The target is a DUF2732 domain-containing protein from Photobacterium.

Target sequence: MSSVNKSFNQADGLRSLMKRHECKENVKTHQSMIRLAIVTGQYHEVDPLMDLLEQAQLELESTYFQ

Starting antibody Fv, numbered sequentially along each chain: VH: QVQLQESGPGLVKPSETLSLTCTVSGGSIDIGKYQWGWIRQPPGKGLEWIGSIRGGESTNYNPSLKSRVTISVDTSKNQFSLKMNSMTAADTAVYYCARITRFGDIYDDDKLQRAFRYWGQGTLVTVSS VL: QSALTQPPSVSGAPGQRVAISCTGSSANIGGGGGVHWYQQLPRTAPKLLIYGASIRRSGVPDRFSGSQSGTSASLVITGLQPEDEADYFCQSYDSSTGEYVFGTGTKVTVL

Computed backbone of the complex, before any changes:
Amino acid sequence: MSSVNKSFNQADGLRSLMKRHECKENVKTHQSMIRLAIVTGQYHEVDPLMDLLEQAQLELESTYFQ
Amino acid sequence: QVQLQESGPGLVKPSETLSLTCTVSGGSIDIGKYQWGWIRQPPGKGLEWIGSIRGGESTNYNPSLKSRVTISVDTSKNQFSLKMNSMTAADTAVYYCARITRFGDIYDDDKLQRAFRYWGQGTLVTVSS
Amino acid sequence: QSALTQPPSVSGAPGQRVAISCTGSSANIGGGGGVHWYQQLPRTAPKLLIYGASIRRSGVPDRFSGSQSGTSASLVITGLQPEDEADYFCQSYDSSTGEYVFGTGTKVTVL
């Protein structure tokens, strides 16, 4: 019983850290896509990408409070 | 698509309390952790920010109105509300609810910009005896 | 607290260029709060037009452009059209006080 509970707690902790890492990488990806859109002159893509970046940033922020 | 709709009385007597509700559809107040705001516009005049709230966690108010303003969230109804005490004729205005978008560096609050991306259609509140 | 300063009105003939200034301070526009622009057509809610000084909202024609320099900003409309006749507001944020601040508003008239 104690070992199973410890394994669940460790797995939850690891899952939380992996989720945070995934969210950090997602933010970086959208930031890079925006920079690329600007450099390549595809300015019509910037606003949709900014909206997606906000969603990614909010998801990252939530990993610090859940 | 997220939509916002203000509701409440169009007429309020002087010294009474205004109570407005913004109903959010096409999205959840909790899920995105977005910030929500109230803005007003006296007829023929400019825009004035009243206050904002993030998911029921923290509120921020215009200092000139802070003593008589409360913003709250009811997640079960997917609504947020404005309560403003001690209404006067100077408070006659169109009241808007809006969703705030944040962009920039989330780790540097001094460089995090904030704009009102989605607006309700507004509701006129007249303060008259 | 204090509003951002805009000219009360500007006007131009169809096809011309108009510019709307927005003057703030080091506490807001110059302090990292940036500047954002709203178009308000008669009897309608404001609509976000440009944000982050120069990012056009999806669906906004490229004849609308924005820029920021120091504590001031500008919205420029080229190829002015009759449907551009509206009120325009700038907005910023003061992170030290948590205050949102709007400009005084500019009426654009198409002659």
């Amino acid at each position: 019983m104690s070992s199973v509970n410890k394994s669940f707690n460790q797995a939850d902790g690891l899952r939380s850290l992996m989720k945070r890492h995934e969210c950090k990488e997602n933010v970086k990806t959208h930031q890079s896509m925006i920079r690329l859109a600007i450099v390549t002159g595809q300015y019509h893509e910037v606003d949709p990408l900014m909206d997606l970046l906000e969603q990614a940033q909010l998801e990252l922020e939530s990993t610090y409070f859940q | 698509q997220v939509q916002l709709q203000e509701s409440g009385p169009g007429l309020v007597k002087p010294s009474e309390t205004l109570s407005l509700t913004c109903t959010v559809s096409g999205g959840s107040i909790d899920i995105g952790k977005y910030q929500w705001g109230w803005i007003r516009q006296p007829p023929g005049k400019g825009l004035e920010w009243i206050g904002s709230i993030r998911g029921g966690e923290s509120t921020n108010y215009n200092p000139s109105l802070k003593s008589r303003v409360t913003i709250s969230v009811d997640t079960s109804k997917n609504q947020f509300s404005l309560k403003m005490n001690s209404m006067t004729a100077a408070d006659t205005a169109v009241y808007y609810c809006a969703r705030i978008t944040r962009f920039g560096d989330i780790y540097d609050d001094d460089k995090l910009q904030r704009a009102f991306r989605y607006w309700g259609q507004g509701t006129l509140v007249t303060v008259s005896s | 607290q204090s509003a951002l300063t805009q000219p009360p009105s500007v006007s131009g003939a169809p096809g011309q260029r108009v510019a709307i200034s927005c003057t703030g301070s080091s506490a807001n526009i110059g302090g990292g709060g940036g500047v954002h622009w709203y178009q308000q057509l008669p009897r309608t809610a404001p609509k976000l037009l440009i944000y982050g000084a120069s990012i056009r909202r999806s669906g906004v024609p490229d004849r609308f452009s924005g820029s920021q320099s120091g504590t001031s900003a500008s919205l420029v409309i080229t190829g002015l059209q009759p449907e551009d006749e509206a009120d325009y507001f700038c907005q910023s944020y003061d992170s030290s006080t948590g205050e949102y601040v709007f400009g005084t508003g500019t009426k654009v008239t198409v002659l």

All structures and effects on binding described here are a computational model's predictions, not measurements.

Round 1, heavy-chain G32->S + I106->V, is predicted to be severely damaging. In the starting design, which serves as the template, G32 in CDR-H1 grazes target L58, and I106 in CDR-H3 rests against target Q57. The variant cannot be placed reliably on the target. Serine may restrict the backbone, or the shorter valine may weaken the packing, but the two effects cannot be separated.

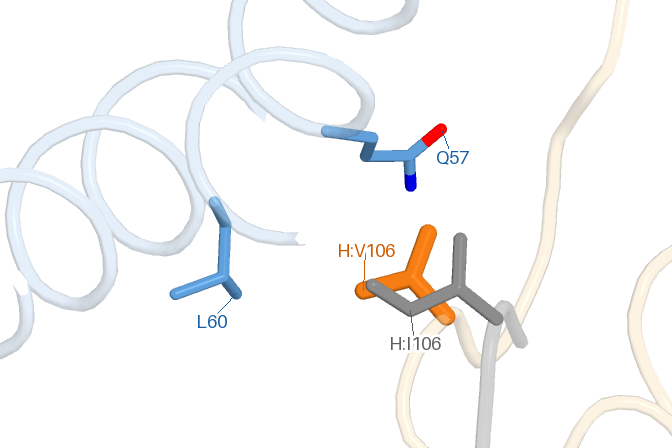
Heavy-chain I106->V beside target Q57 and L60, with the old side chain gray, the new one orange and target residues blue. Each close-up shows one of several predicted models, with close polar atoms joined by dashes; the text follows the consensus of the predictions, so the two can differ.

In round 2, light-chain I55->M + R57->G sends computed binding sharply down. Within CDR-L2, I55 lies against target M50, while R57 only brushes target D47. The pair replaces a branched hydrophobic group with a flexible one and removes a positive charge near an acid. No dependable binding mode emerges, and the template stands.

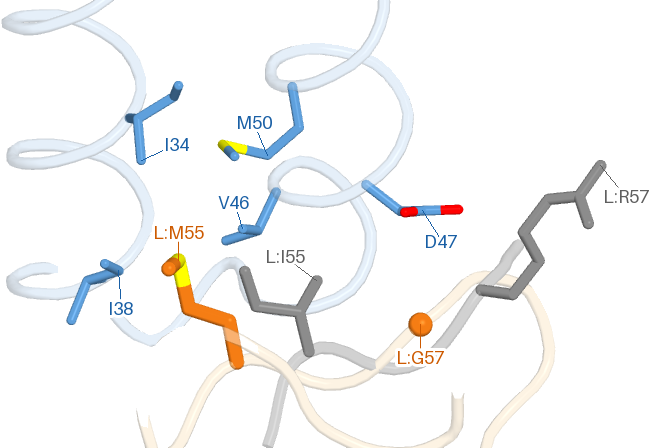
Light-chain I55->M + R57->G with target I34, I38, V46, D47 and M50.

Round 3, heavy-chain T101->W + light-chain I55->Y, gives a far poorer predicted binder. The small T101 of CDR-H3 hydrogen-bonds to target E54, and I55 meets target M50. Aromatic rings could crowd either site, although the variant's geometry is too uncertain to show this. Neither substitution is kept.

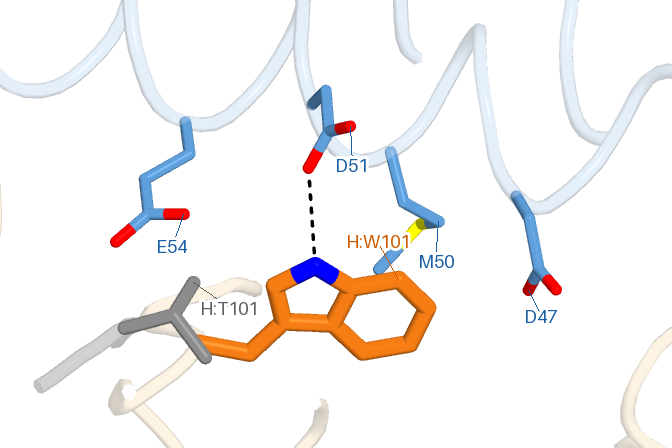
Heavy-chain T101->W with target D47, M50, D51 and E54.

With heavy-chain R117->N in round 4, the modelled interaction gets much weaker. This CDR-H3 arginine forms a salt bridge with target D47 and leans on target D51. Short, neutral asparagine offers these acids neither the reach nor the charge, which probably explains why the variant finds no settled position.

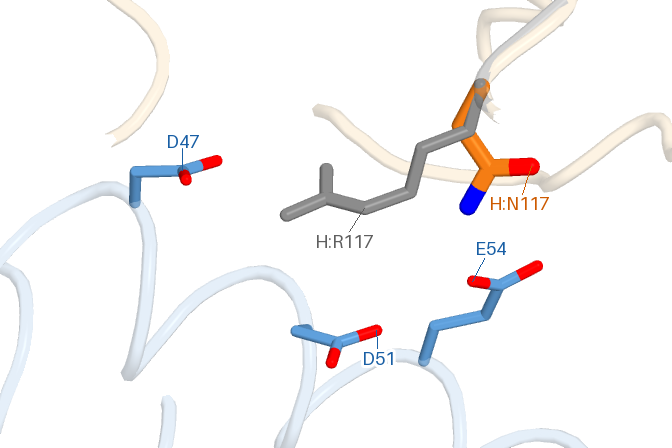
Heavy-chain R117->N, overlaid on the template's pose, with target D47, D51 and E54.

Round 5 tests heavy-chain R117->Y, which is predicted to diminish binding greatly. Tyrosine is large and can donate a hydrogen bond, but it cannot replace the salt bridge to target D47. The complex is again poorly defined, suggesting that bulk is no substitute for charge here. The template keeps its arginine.

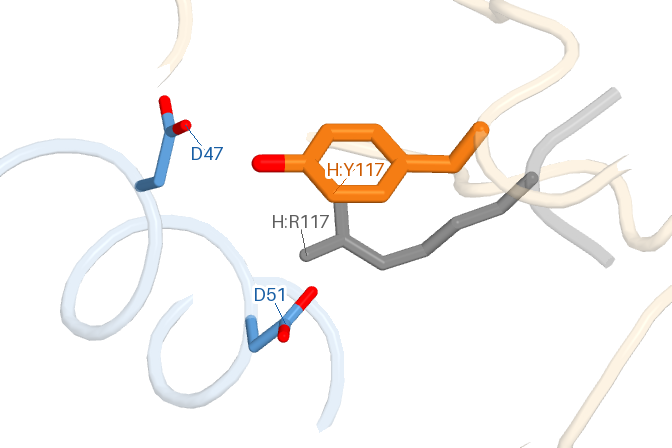
Heavy-chain R117->Y with target D47 and D51.

Heavy-chain Y34->N + R117->F, in round 6, is predicted to be highly damaging. CDR-H1 loses the ring that lies against target E54 and L58, while CDR-H3 presents a nonpolar ring where arginine pairs with target D47. No reliable arrangement results. The lost charge could be explanation enough, so the effect of N34 remains unknown.

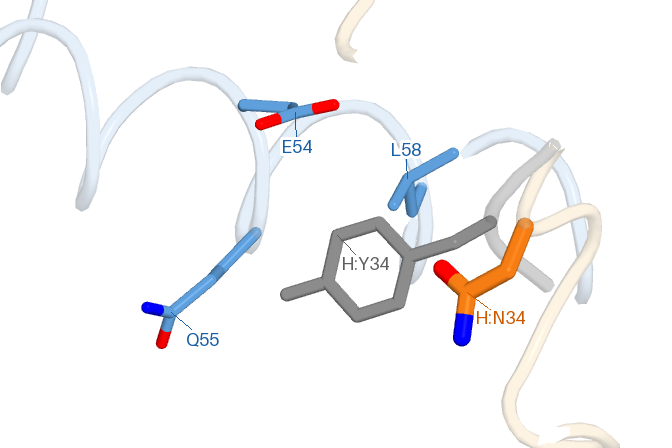
Heavy-chain Y34->N, overlaid on the template's pose, with target E54, Q55 and L58.

Round 7 introduces heavy-chain K33->Y, and computed binding goes down. The CDR-H1 lysine makes only glancing contact with target L58, and the variant's placement is uncertain, so the contacts do not explain the decline. The substitution is dropped.

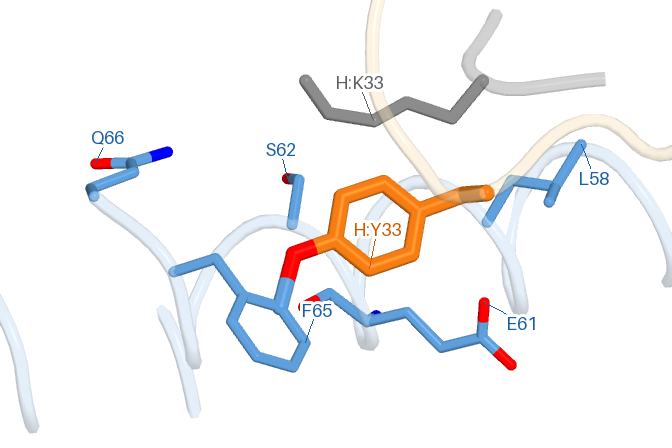
Heavy-chain K33->Y with target L58, E61, S62, F65 and Q66.

In round 8, light-chain Y51->L yields a much poorer predicted binder. This framework tyrosine hydrogen-bonds to target D47 and sits against both D47 and M50. Leucine lacks the hydroxyl and has a different shape, but without a trustworthy model of the complex, neither difference can be singled out. The template is unchanged.

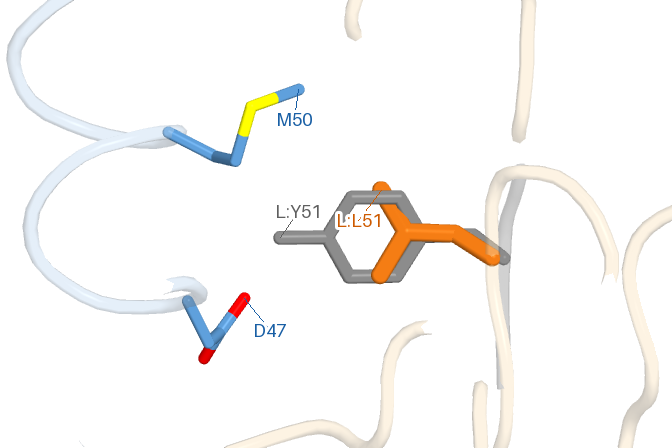
Light-chain Y51->L, overlaid on the template's pose, with target D47 and M50.

Round 9 combines heavy-chain G32->S + R117->Q, and the modelled interaction becomes far weaker. G32 is marginal to target L58, whereas R117 pairs with target D47, and the variant has no well-defined fit. Serine may contribute, but every neutral replacement of R117 has now accompanied a large loss, which points to a need for positive charge.

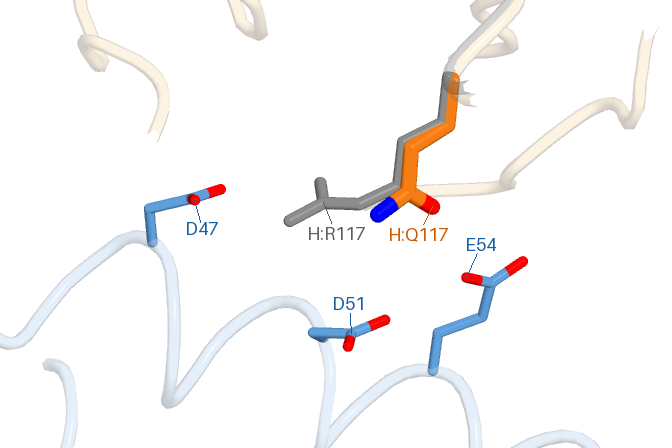
Heavy-chain R117->Q, overlaid on the template's pose, with target D47, D51 and E54.

Light-chain R56->G, in round 10, is predicted to diminish binding. The arginine scarcely reaches target D47, so direct contact does not account for the variant's uncertain placement. Glycine might loosen CDR-L2 or reduce its attraction to the acidic surface. The starting design remains the template.

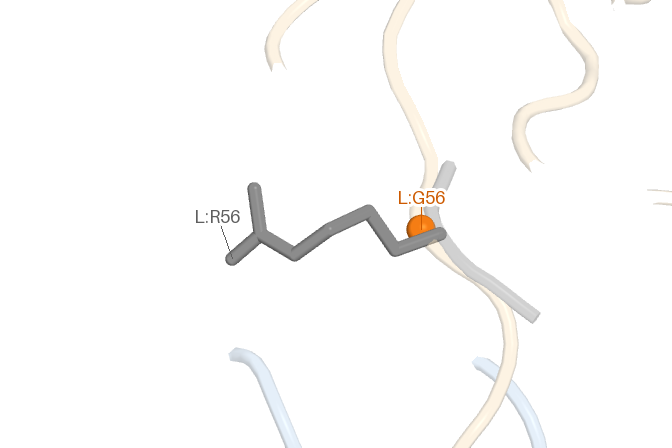
Light-chain R56->G, with no target residue near enough to be drawn.

In round 11, heavy-chain G104->W + Y107->D lowers computed binding. In CDR-H3, the backbone hydrogen bond from G104 to target Q57 gives way to tryptophan packing against target V27 and Q57. Y107 skims target K24, L60 and Y64, whereas D107 just reaches target R35. The antibody shifts: heavy-chain I106 leaves target Q57 for a backbone hydrogen bond to R35, and heavy-chain R102 loses its backbone bond to target E54. The new contacts apparently do not repay the losses, and the pair is discarded.

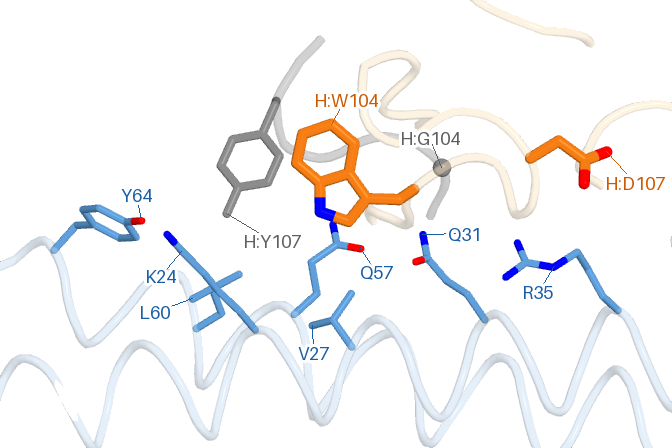
Heavy-chain G104->W + Y107->D with target K24, V27, Q31, R35, Q57, L60 and Y64.

Round 12, heavy-chain Y34->R + G104->A, is predicted to be advantageous. R34 keeps the tyrosine's contact with target L58 but not with E54. A104 gives up the backbone bond to target Q57 and lightly meets V27, Q31, L53 and Q57.

The antibody shifts, again costing heavy-chain R102 its backbone bond and heavy-chain I106 its contact with target Q57. In return, heavy-chain F103 reaches target L53, I106 settles against target I34, and D105 makes a backbone hydrogen bond to target Q31. Better hydrophobic packing or added positive charge near an acidic helix may be responsible, though neither substitution can be credited alone. Both enter the template.

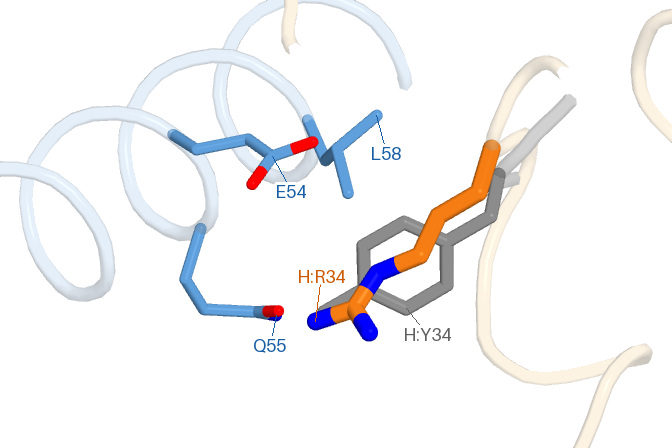
Heavy-chain Y34->R with target E54, Q55 and L58.

With heavy-chain K33->L + Y118->N in round 13, the modelled interaction gets stronger. Where K33 only grazes target L58 and Q66, leucine nestles against target E61 and F65. In CDR-H3, N118 loses the tyrosine's faint contact with target D51. Light-chain I55 gains packing against target V46 and M50, while the losses include the salt bridge from heavy-chain R54 to target E61. An aliphatic side chain beside the F65 ring plausibly helps, but its effect is not isolated. This variant becomes the template.

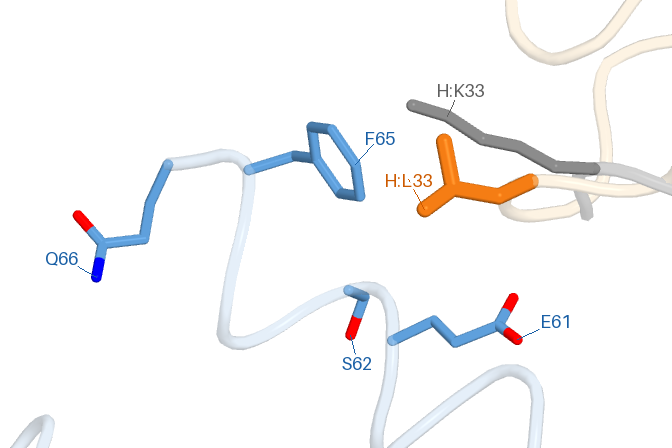
Heavy-chain K33->L with target E61, S62, F65 and Q66.

Round 14 makes light-chain Y51->E + I55->R, and computed binding falls steeply. R55 keeps the packing against target V46 and M50 and adds a salt bridge to D47. E51, however, loses the tyrosine's hold on D47 and hardly reaches M50. Target D47 also loses its salt bridge with heavy-chain R117 and a hydrogen bond from light-chain S58. A carboxylate beside an acid and a methionine may cost more than the new ion pair returns. The pair is not kept.

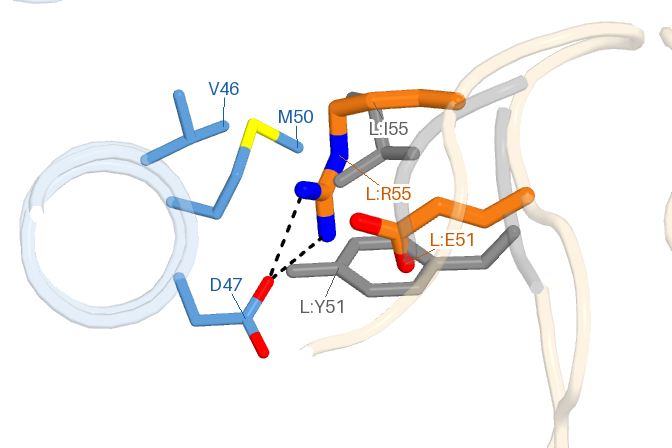
Light-chain Y51->E + I55->R with target V46, D47 and M50.

In round 15, light-chain Y51->P is predicted to boost binding. Proline stays against target M50 but lets go of D47, which also loses its salt bridge to heavy-chain R117 and a hydrogen bond from light-chain S58. Meanwhile light-chain I55 trades target V46 for I38, and heavy-chain F103 and I106 regain target L53 and R35, respectively.

The tyrosine's hydrogen bond is evidently dispensable in this template. A compact, uncharged ring may let the surrounding hydrophobic residues seat better. Leucine, also nonpolar, fares badly in round 8, but it differs in shape and is tested on a different template. P51 is carried forward.

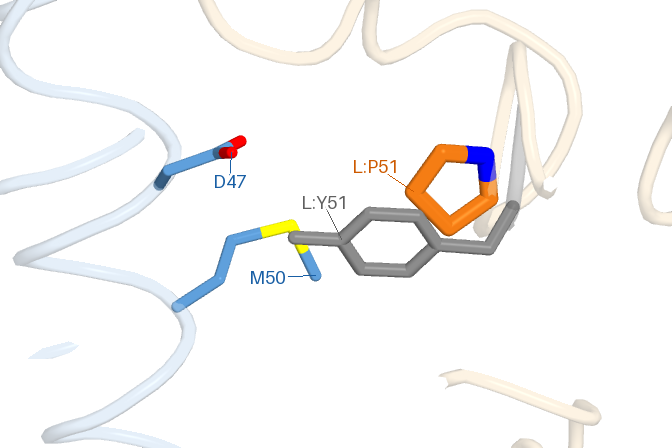
Light-chain Y51->P with target D47 and M50.

Round 16, heavy-chain Y107->D + R114->S, produces a far poorer predicted binder. Y107 now rests against target R35, while R114, also in CDR-H3, has no persistent target contact. Although aspartate could in principle pair with R35, the variant has no reliable placement. Lost aromatic packing, a more negative loop or an altered loop shape could each be the cause. The template stands.

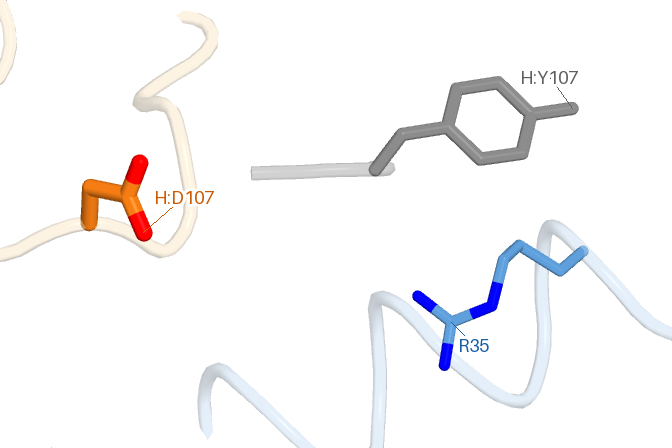
Heavy-chain Y107->D, overlaid on the template's pose, with target R35.

The best design is the template from round 15, a far better predicted binder than the start, with a confidently modelled interface. It carries heavy-chain K33->L + Y34->R + G104->A + Y118->N and light-chain Y51->P.

Final sequence: VH: QVQLQESGPGLVKPSETLSLTCTVSGGSIDIGLRQWGWIRQPPGKGLEWIGSIRGGESTNYNPSLKSRVTISVDTSKNQFSLKMNSMTAADTAVYYCARITRFADIYDDDKLQRAFRNWGQGTLVTVSS VL: QSALTQPPSVSGAPGQRVAISCTGSSANIGGGGGVHWYQQLPRTAPKLLIPGASIRRSGVPDRFSGSQSGTSASLVITGLQPEDEADYFCQSYDSSTGEYVFGTGTKVTVL

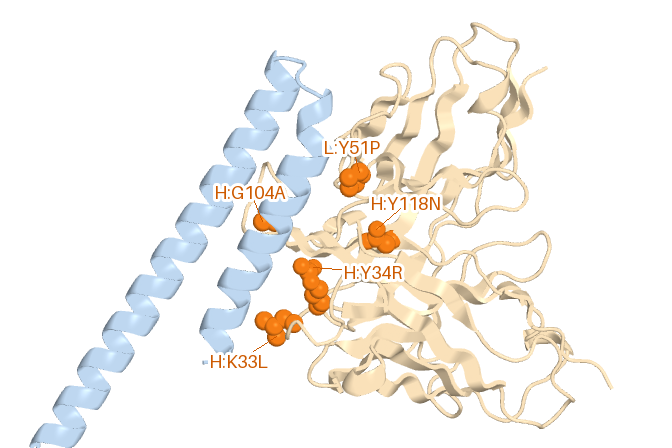
The whole final complex, with the target pale blue, the binder pale orange and side chains that differ from the start as orange spheres.

The predictions favor a binder that meets this target's helical acids with positive charge. Heavy-chain R99, R102 and R117 pair with target E54, E61 and D51, respectively, and the small heavy-chain T101 hydrogen-bonds to E54. Light-chain R57 pairs with target D47, while its neighbors R56 and S58 supply hydrogen bonds around target Y43, H44 and D47.

Around these polar contacts, the predictions favor closely fitted nonpolar groups. On the heavy chain, these are L33 against target L58 and F65, F103 against target M50 and L53, I106 against target I34 and R35, and Y107 against R35, with a small residue at 104. On the light chain, compact P51 and branched I55 cover target M50.

The clearest changes to avoid are neutralizing heavy-chain R117 and removing the light-chain R56 side chain, along with tyrosine at heavy-chain 33 and leucine at light-chain 51. Paired substitutions also argue, less directly, against acids at light-chain 51 or heavy-chain 107, tryptophan at heavy-chain 101 or 104, and replacing light-chain I55.